The target is a RusA family crossover junction endodeoxyribonuclease from the Bacillus cereus group.

Target sequence: MVRHFVVPGRAQAKQRPRLYRGVAYTPQATKDYEAKMRNEYVEAYENEDPLQGDLTVTVRVYFNKKNHGDLDNYVKTLDGLNKVAWVDDKQIKEIHAFLVIDKTVEERMEITISPLQ

Starting nanobody, numbered sequentially along the chain: QVQLVETGGGLVQAGGSLRLSCAASGRGVSFYPIAWFRQAPGTEREFVALIYDIGITEYADSVKGRFVISRDNDKNMAYLQMNSLKSEDTAIYYCGAPDPSSRKNPRSSKAKYYWGQGTQVTVSS

Computed backbone of the complex, before any changes:
Amino acid sequence: MVRHFVVPGRAQAKQRPRLYRGVAYTPQATKDYEAKMRNEYVEAYENEDPLQGDLTVTVRVYFNKKNHGDLDNYVKTLDGLNKVAWVDDKQIKEIHAFLVIDKTVEERMEITISPLQ
Amino acid sequence: QVQLVETGGGLVQAGGSLRLSCAASGRGVSFYPIAWFRQAPGTEREFVALIYDIGITEYADSVKGRFVISRDNDKNMAYLQMNSLKSEDTAIYYCGAPDPSSRKNPRSSKAKYYWGQGTQVTVSS
């Protein structure tokens, strides 16, 4: 089963946890983007069980300026789909990730989840 | 933003074959999934086949084993090879690409698409 969905808007790179009084917390922008990603996935695949078995994930991140962050930090936002799109992050055996920079695109992230071949 | 043009429709006898072509254009079009849908008179447009940018394919149950979707990203073309055609395959066939603003999966009848103008396929006995 292949699943494909879009997270509209400028992607937010996953930020490292921060400390407050010695307690680690995740910055709100990271939490918000991961929640947005989950919401868009659920909207596309309402009532679908998490995917089983080994998976390939393809990610395209679209920017209309060259001021984007590092690609690997956008890929880390896929952590927000753990226990939602798949059962466990360990199922992901292969990731193909791309930056698309073009002045005319709508900024977004496109995600395709497919069985590992 | 994305434009699609279907060709290759026509009249064919039951049991015969026909190949449809879809010329896609627009920036980044090779990254889009491409789908074929069809619509017979008095019915809703129905999913036929889909090919993702990574080459993985999906088919409606009614066409599995008879139809083959393929793509050539260098030429921005998608193809639908239709074999063992039946009278119930008679329809207008549309190629399309999902609109990135769509919140529905590409197979959903509620998904937003850029569509071509369609090409008629008529299967006679």

All structures and binding effects here are computed, not measured.

Step 1. Should the binder carry Y52L, P100T, R103V and N105K, its predicted affinity falls far below that of the starting design, our first reference. No reliable pose emerges. In the reference, CDR2 residue Y52 lies against target V2 and H4. In CDR3, P100 meets target R108, R103 forms a salt bridge with target E40, and N105 hydrogen-bonds to the backbone of target A44. With all four disturbed, no single substitution can be blamed.

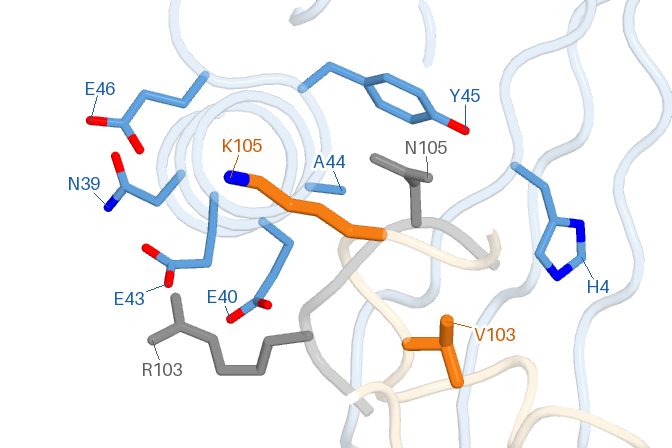
R103V and N105K overlaid on the earlier pose near target E40, E43 and A44, with old side chains gray, new ones orange and target residues blue. In every panel, a dashed line is a polar contact in that particular model; some don't hold up in repeat predictions, and the text doesn't count them.

Step 2. The binder bearing D53E outperforms the reference in the prediction and replaces it. In CDR2, D53 forms a salt bridge with R60 on a target strand. The longer glutamate instead lies along R60 and hydrogen-bonds to target Y62, while binder F31 trades R60 for target D102 and V105. These new contacts may outweigh the acid's closeness to the like charge of target E110.

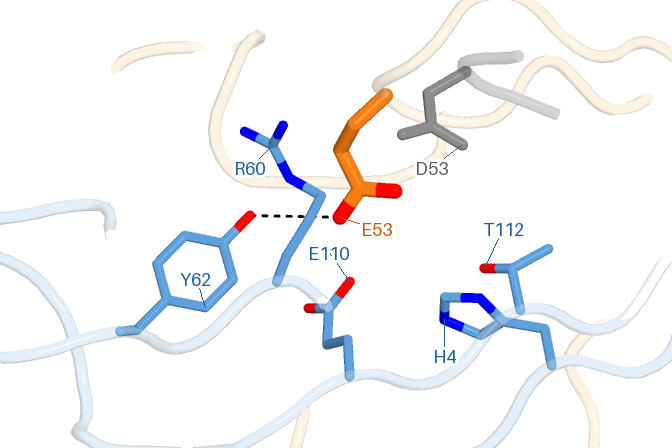
D53E with target R60, Y62 and E110.

Step 3. As long as R27H, F31G, Y52L and P100V are included, the binder is expected to underperform the reference by a wide margin. H27 keeps a hydrogen bond to the backbone of target T104, L52 exchanges target V2 for T112, and binder V100 still meets target R108. The conspicuous loss is in CDR1, where F31 covers target Y62, V100, D102 and V105 but glycine hardly reaches the surface. That is a plausible cause, though it is not tested alone.

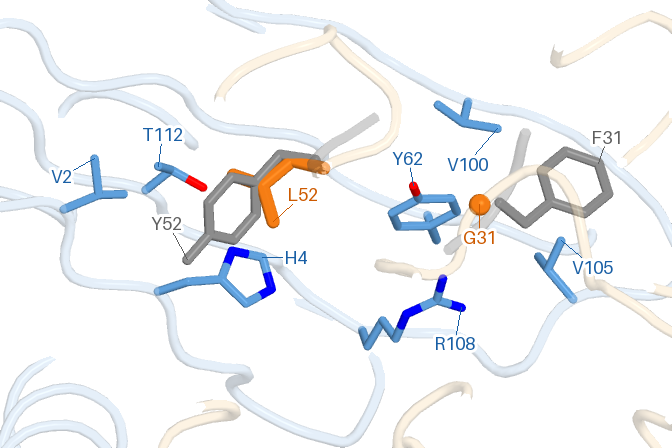
F31G and Y52L with target V2, H4, Y62, V100 and T112.

Step 4. In a word, the prediction for F31L, Y52F and I54F is "better", and this variant becomes the reference. F52 retains target V2 and H4 and adds T112, while F54 extends from target T58 to T112 as well. Two phenyl rings plausibly cover these strands well. L31 only grazes target R60, Y62 and V100, and binder E53 pairs with R60 and no longer crowds target E110. The credit belongs to the set.

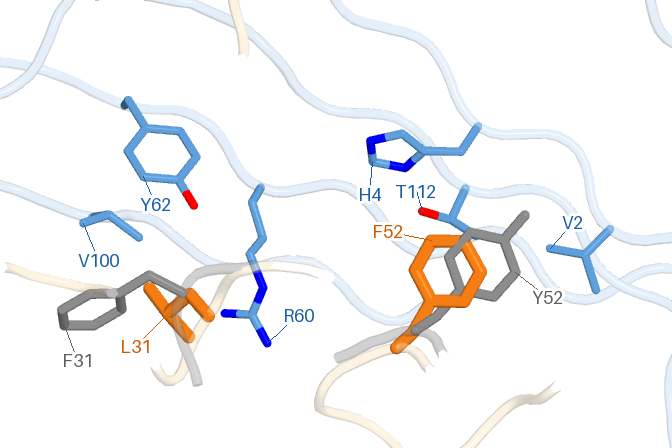
F31L and Y52F near target V2, H4, R60 and V100, with the old binder overlaid on the new pose.

Step 5. Quick pass on P106L: it seems to hurt predicted binding badly. P106 in CDR3 rests on target H4, and with leucine the complex has no dependable placement. Proline restricts the backbone, so it may hold the loop in shape as well as supply a compact contact.

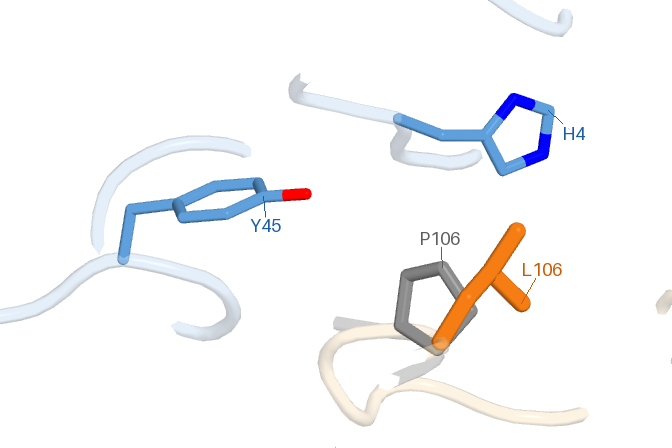
P106L with target H4 and Y45.

Step 6. The complex between the target and the L31F variant is modelled as much weaker than the reference. The restored ring makes more contact than leucine, reaching target Y62, V100, D102 and V105. However, binder R27 loses its hydrogen bond to target T104, binder I56 leaves target V2, and binder E53 again approaches target E110. With F52 and F54 present, the larger residue may cost more elsewhere than it gains locally.

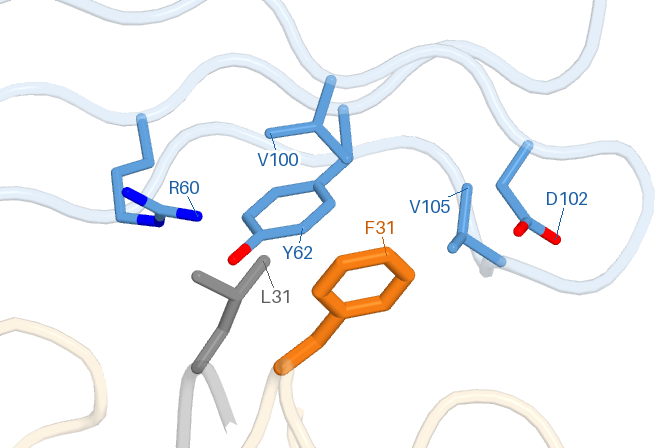
L31F with target Y62, V100, D102 and V105.

Step 7. Should the binder carry R27S, its predicted affinity holds about steady, and the reference keeps R27. In CDR1, serine preserves the hydrogen bond to target T104 but gives up the packing there and the salt bridge to target D102. That charge pair on a target loop appears to contribute little.

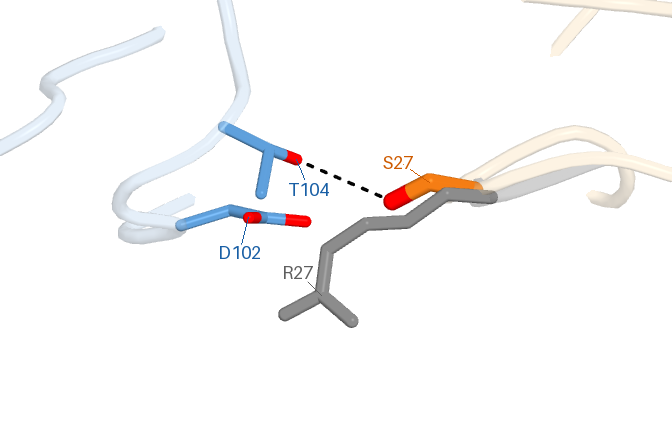
R27S with target D102 and T104.

Step 8. The binder bearing E53D is predicted to outperform the reference and takes its place. Both acids form a salt bridge with target R60, and aspartate drops the additional packing, so the contacts do not explain the gain. This reverses step 2, suggesting that the preferred length depends on the neighbors, which changed at binder positions 31, 52 and 54.

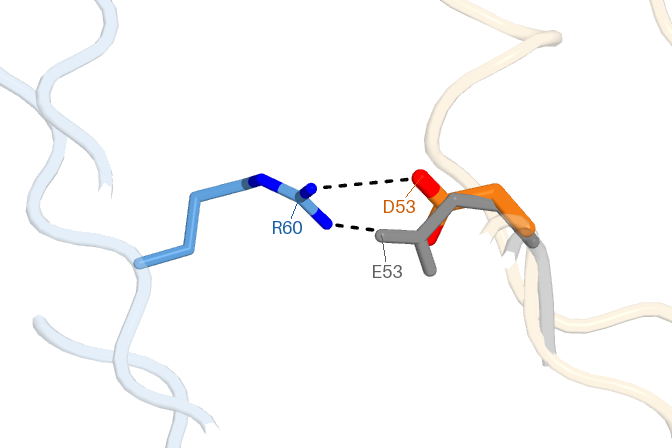
E53D with target R60.

Step 9. With G28L, E58D, N105G and S109R included, the binder is expected to outbind the reference, and all four are carried forward. L28 gives CDR1 a new contact with target D102. D58 still touches target V2 but loses the hydrogen bond to its backbone and the contact with M1. G105 gives up the hydrogen bond to target A44 and only brushes that area, while binder K104 gains one to the backbone of target E43. Glycine may let CDR3 settle differently against the helix, but its share is unknown. Neither residue at binder position 109 makes lasting contact.

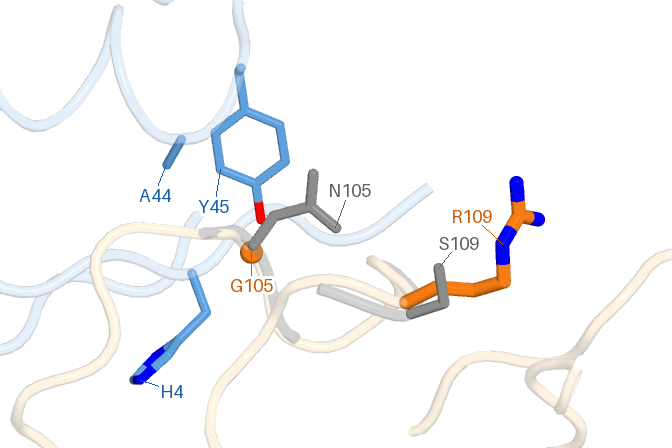
N105G and S109R with target H4, A44 and Y45.

Step 10. Summed up in a word, L28G, I56L and P100V are computed to be "neutral", so the reference stands. G28 loses target D102, L56 keeps target V2 and adds S114, and binder V100 meets target R108 as proline does. Similar nonpolar side chains seem acceptable at 56 and 100. L28 looks dispensable, unless the other substitutions offset its loss.

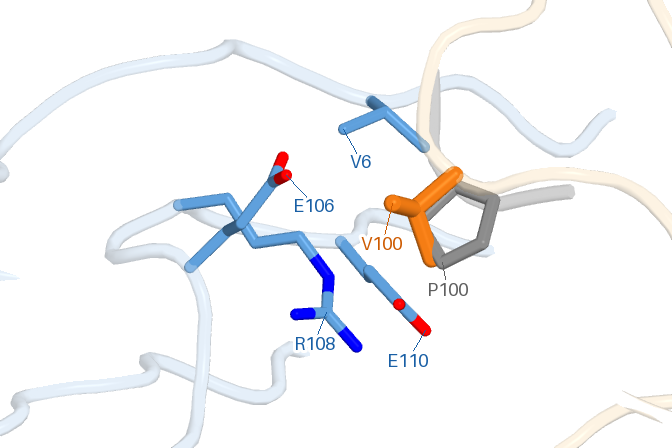
P100V with target V6, E106, R108 and E110.

Step 11. Quick pass on P100V, G105R and P106W: together they seem to hurt predicted binding severely. Binder V100 and W106 keep the contacts with target R108 and H4. R105 even adds a salt bridge to target E48 and a hydrogen bond to the backbone of target A44. Yet binder R103 and K104 lose their hydrogen bonds to the backbone of target A44 and E43. Since P100V is tolerated in step 10, the bulky pair at 105 and 106 is the likelier cause, perhaps by loosening the loop's hold on the helix.

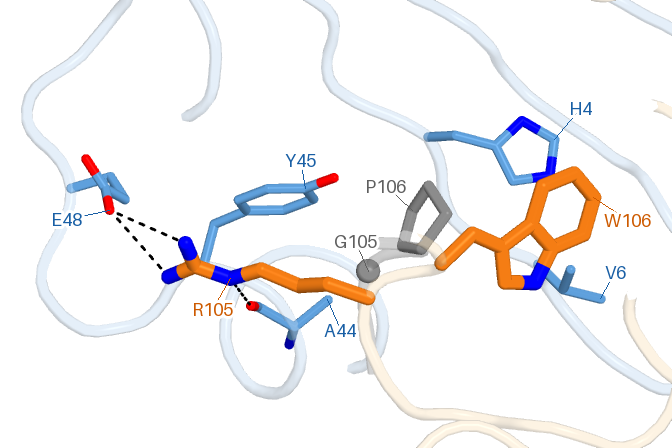
G105R and P106W with target H4, A44, Y45 and E48.

Step 12. The complex with the P100D variant is predicted to be far less tight than the reference. An acid might seem a natural partner for target R108, but D100 makes no persistent contact where proline packs. Binder L28 and L31 also lose target D102 and V100, respectively. The site appears to suit a small nonpolar group better than a carboxylate, which is costly to remove from water.

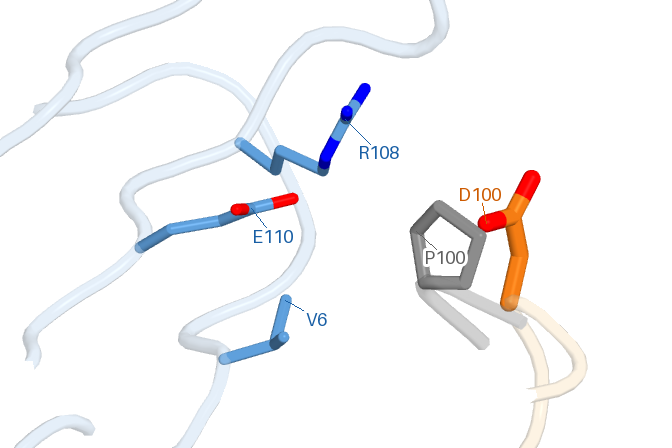
P100D with target V6, R108 and E110.

Step 13. Should the binder carry R27S, F52L, F54S and G105F, its predicted affinity drops steeply. The model cannot settle on a pose. R27S is harmless alone in step 7, so suspicion falls on removing the rings that cover target V2, H4, T58 and T112, or on adding bulk at binder position 105.

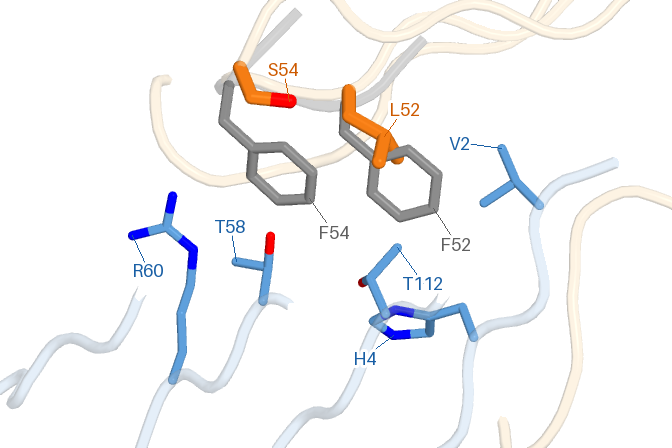
F52L and F54S with target V2, H4, T58 and T112.

Step 14. The binder bearing L31I performs like the reference in the prediction, and L31 stays. Isoleucine keeps target R60 and exchanges target V100 for Y62, while binder R103 loses its backbone hydrogen bond with target A44. Either medium-sized aliphatic residue seems to fit, and that hydrogen bond alone is apparently not decisive.

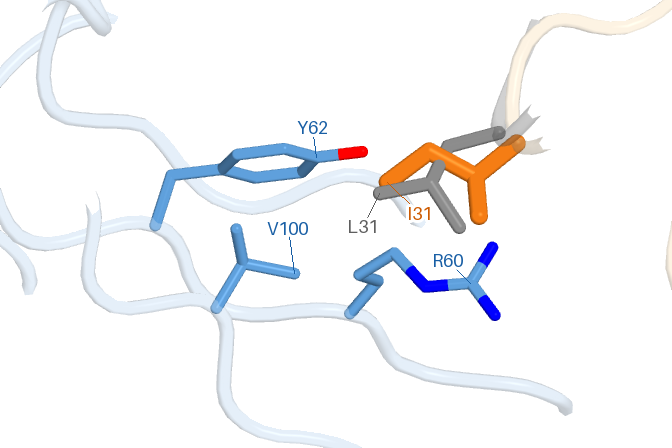
L31I with target R60, Y62 and V100.

Step 15. As long as D53W, I56Y, R103I and G105I are included, the binder is expected to trail far behind the reference. W53 lies against target R60 without the salt bridge, Y56 scarcely reaches target V2, and I103 abandons target E40, E43 and A44. The pose shifts, with I105 meeting target V2 and H4, while binder F52, F54 and P100 lose target V2, T58 and R108, respectively. The new hydrophobic contacts apparently cannot replace the charge pairs and the original packing.

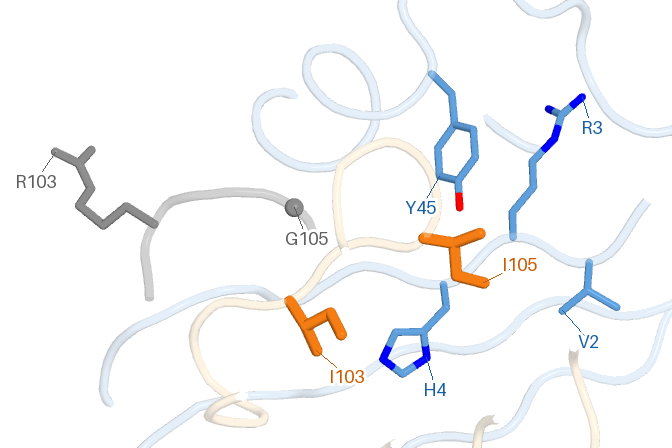
R103I and G105I near target V2, H4 and Y45, with the old binder overlaid on the new pose.

Step 16. The one-word forecast for L28F, F52H and F54Y is "worse", and greatly so. No trustworthy arrangement is found. Both CDR2 rings become more polar where they cover target V2, H4, T58 and T112, and the CDR1 residue beside target D102 grows. Being aromatic may not be enough at 52 and 54, although L28F could also be responsible.

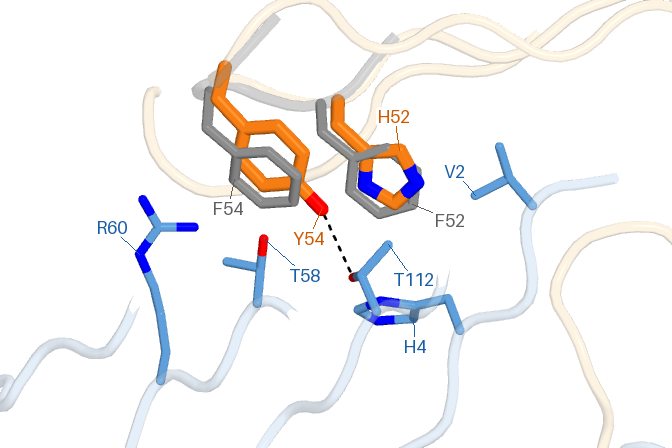
F54Y and F52H with target V2, H4, T58 and T112.

Step 17. Quick pass on F54Q, I56Q, P100Q and R103H: they seem very damaging to predicted binding. The binding mode is left unresolved. Glutamines replace the nonpolar residues facing target T58, T112, V2 and R108, and histidine, shorter and mostly uncharged, is a poor stand-in for arginine opposite target E40. Any of these could contribute.

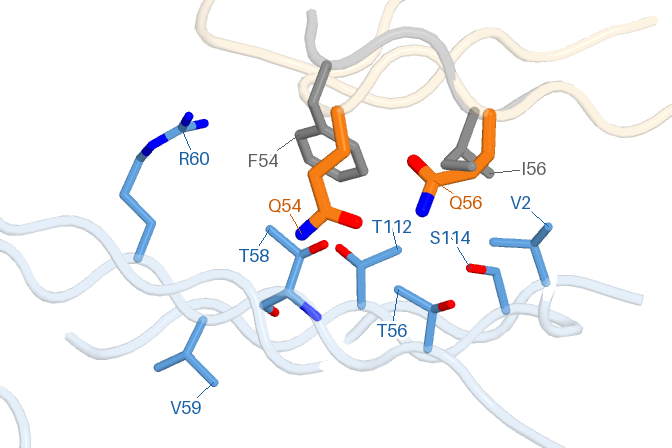
F54Q and I56Q overlaid on the earlier pose near target V2, T58 and T112.

Step 18. The complex with the L31I, F52Y and R103P variant is computed to be much weaker than the reference. Its geometry is too uncertain to read contacts from. L31I is tolerated alone, and Y52, facing target V2 and H4, is present in the earliest references. R103P is therefore the leading suspect, since proline removes the charge that pairs with target E40 and constrains the backbone beside target A44.

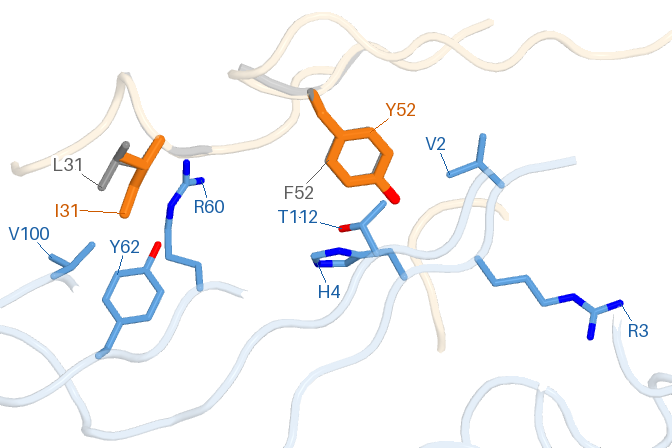
F52Y and L31I overlaid on the earlier pose near target V2, H4, R60 and V100.

The best design is the reference from step 9, predicted to bind far better than the start and with a well-defined modelled interface. It carries G28L, F31L, Y52F, I54F, E58D, N105G and S109R, with D53 restored.

Final sequence: QVQLVETGGGLVQAGGSLRLSCAASGRLVSLYPIAWFRQAPGTEREFVALIFDFGITDYADSVKGRFVISRDNDKNMAYLQMNSLKSEDTAIYYCGAPDPSSRKGPRSRKAKYYWGQGTQVTVSS

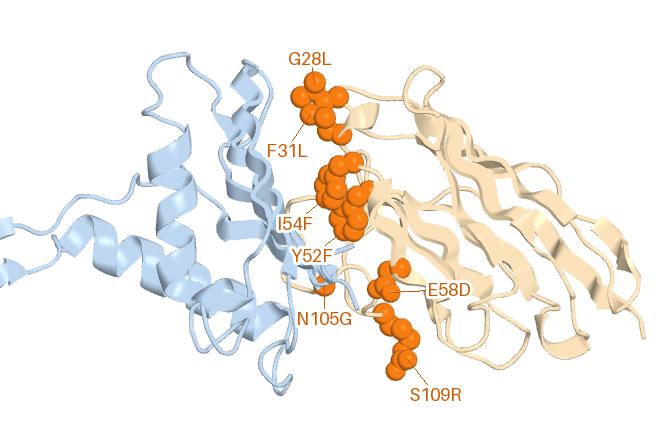
The final complex, with the target pale blue, the binder pale orange and side chains that differ from the start as orange spheres.

The predictions favor a binder that combines nonpolar cover over the target's strands with well-placed charges. That means phenylalanines at 52 and 54 over target V2, H4, T58 and T112, leucine or isoleucine at 31, and an acid at 53 facing target R60, preferably aspartate in this setting. In CDR3, they favor proline or valine at 100 against target R108, proline at 106 against target H4, and R103 and K104 opposite the helix acids E40 and E43. Support for 52, 54 and 103 comes only from combined substitutions, and K104 is never varied. Binder positions 27 and probably 28 are more forgiving.

The predictions argue against aspartate at 100, leucine at 106, and phenylalanine at 31 alongside F52 and F54. Less directly, they disfavor replacing R103, adding bulk at 105, or putting smaller or more polar residues at 52 and 54. A new local contact is not enough if the rest of the interface loosens to accommodate it.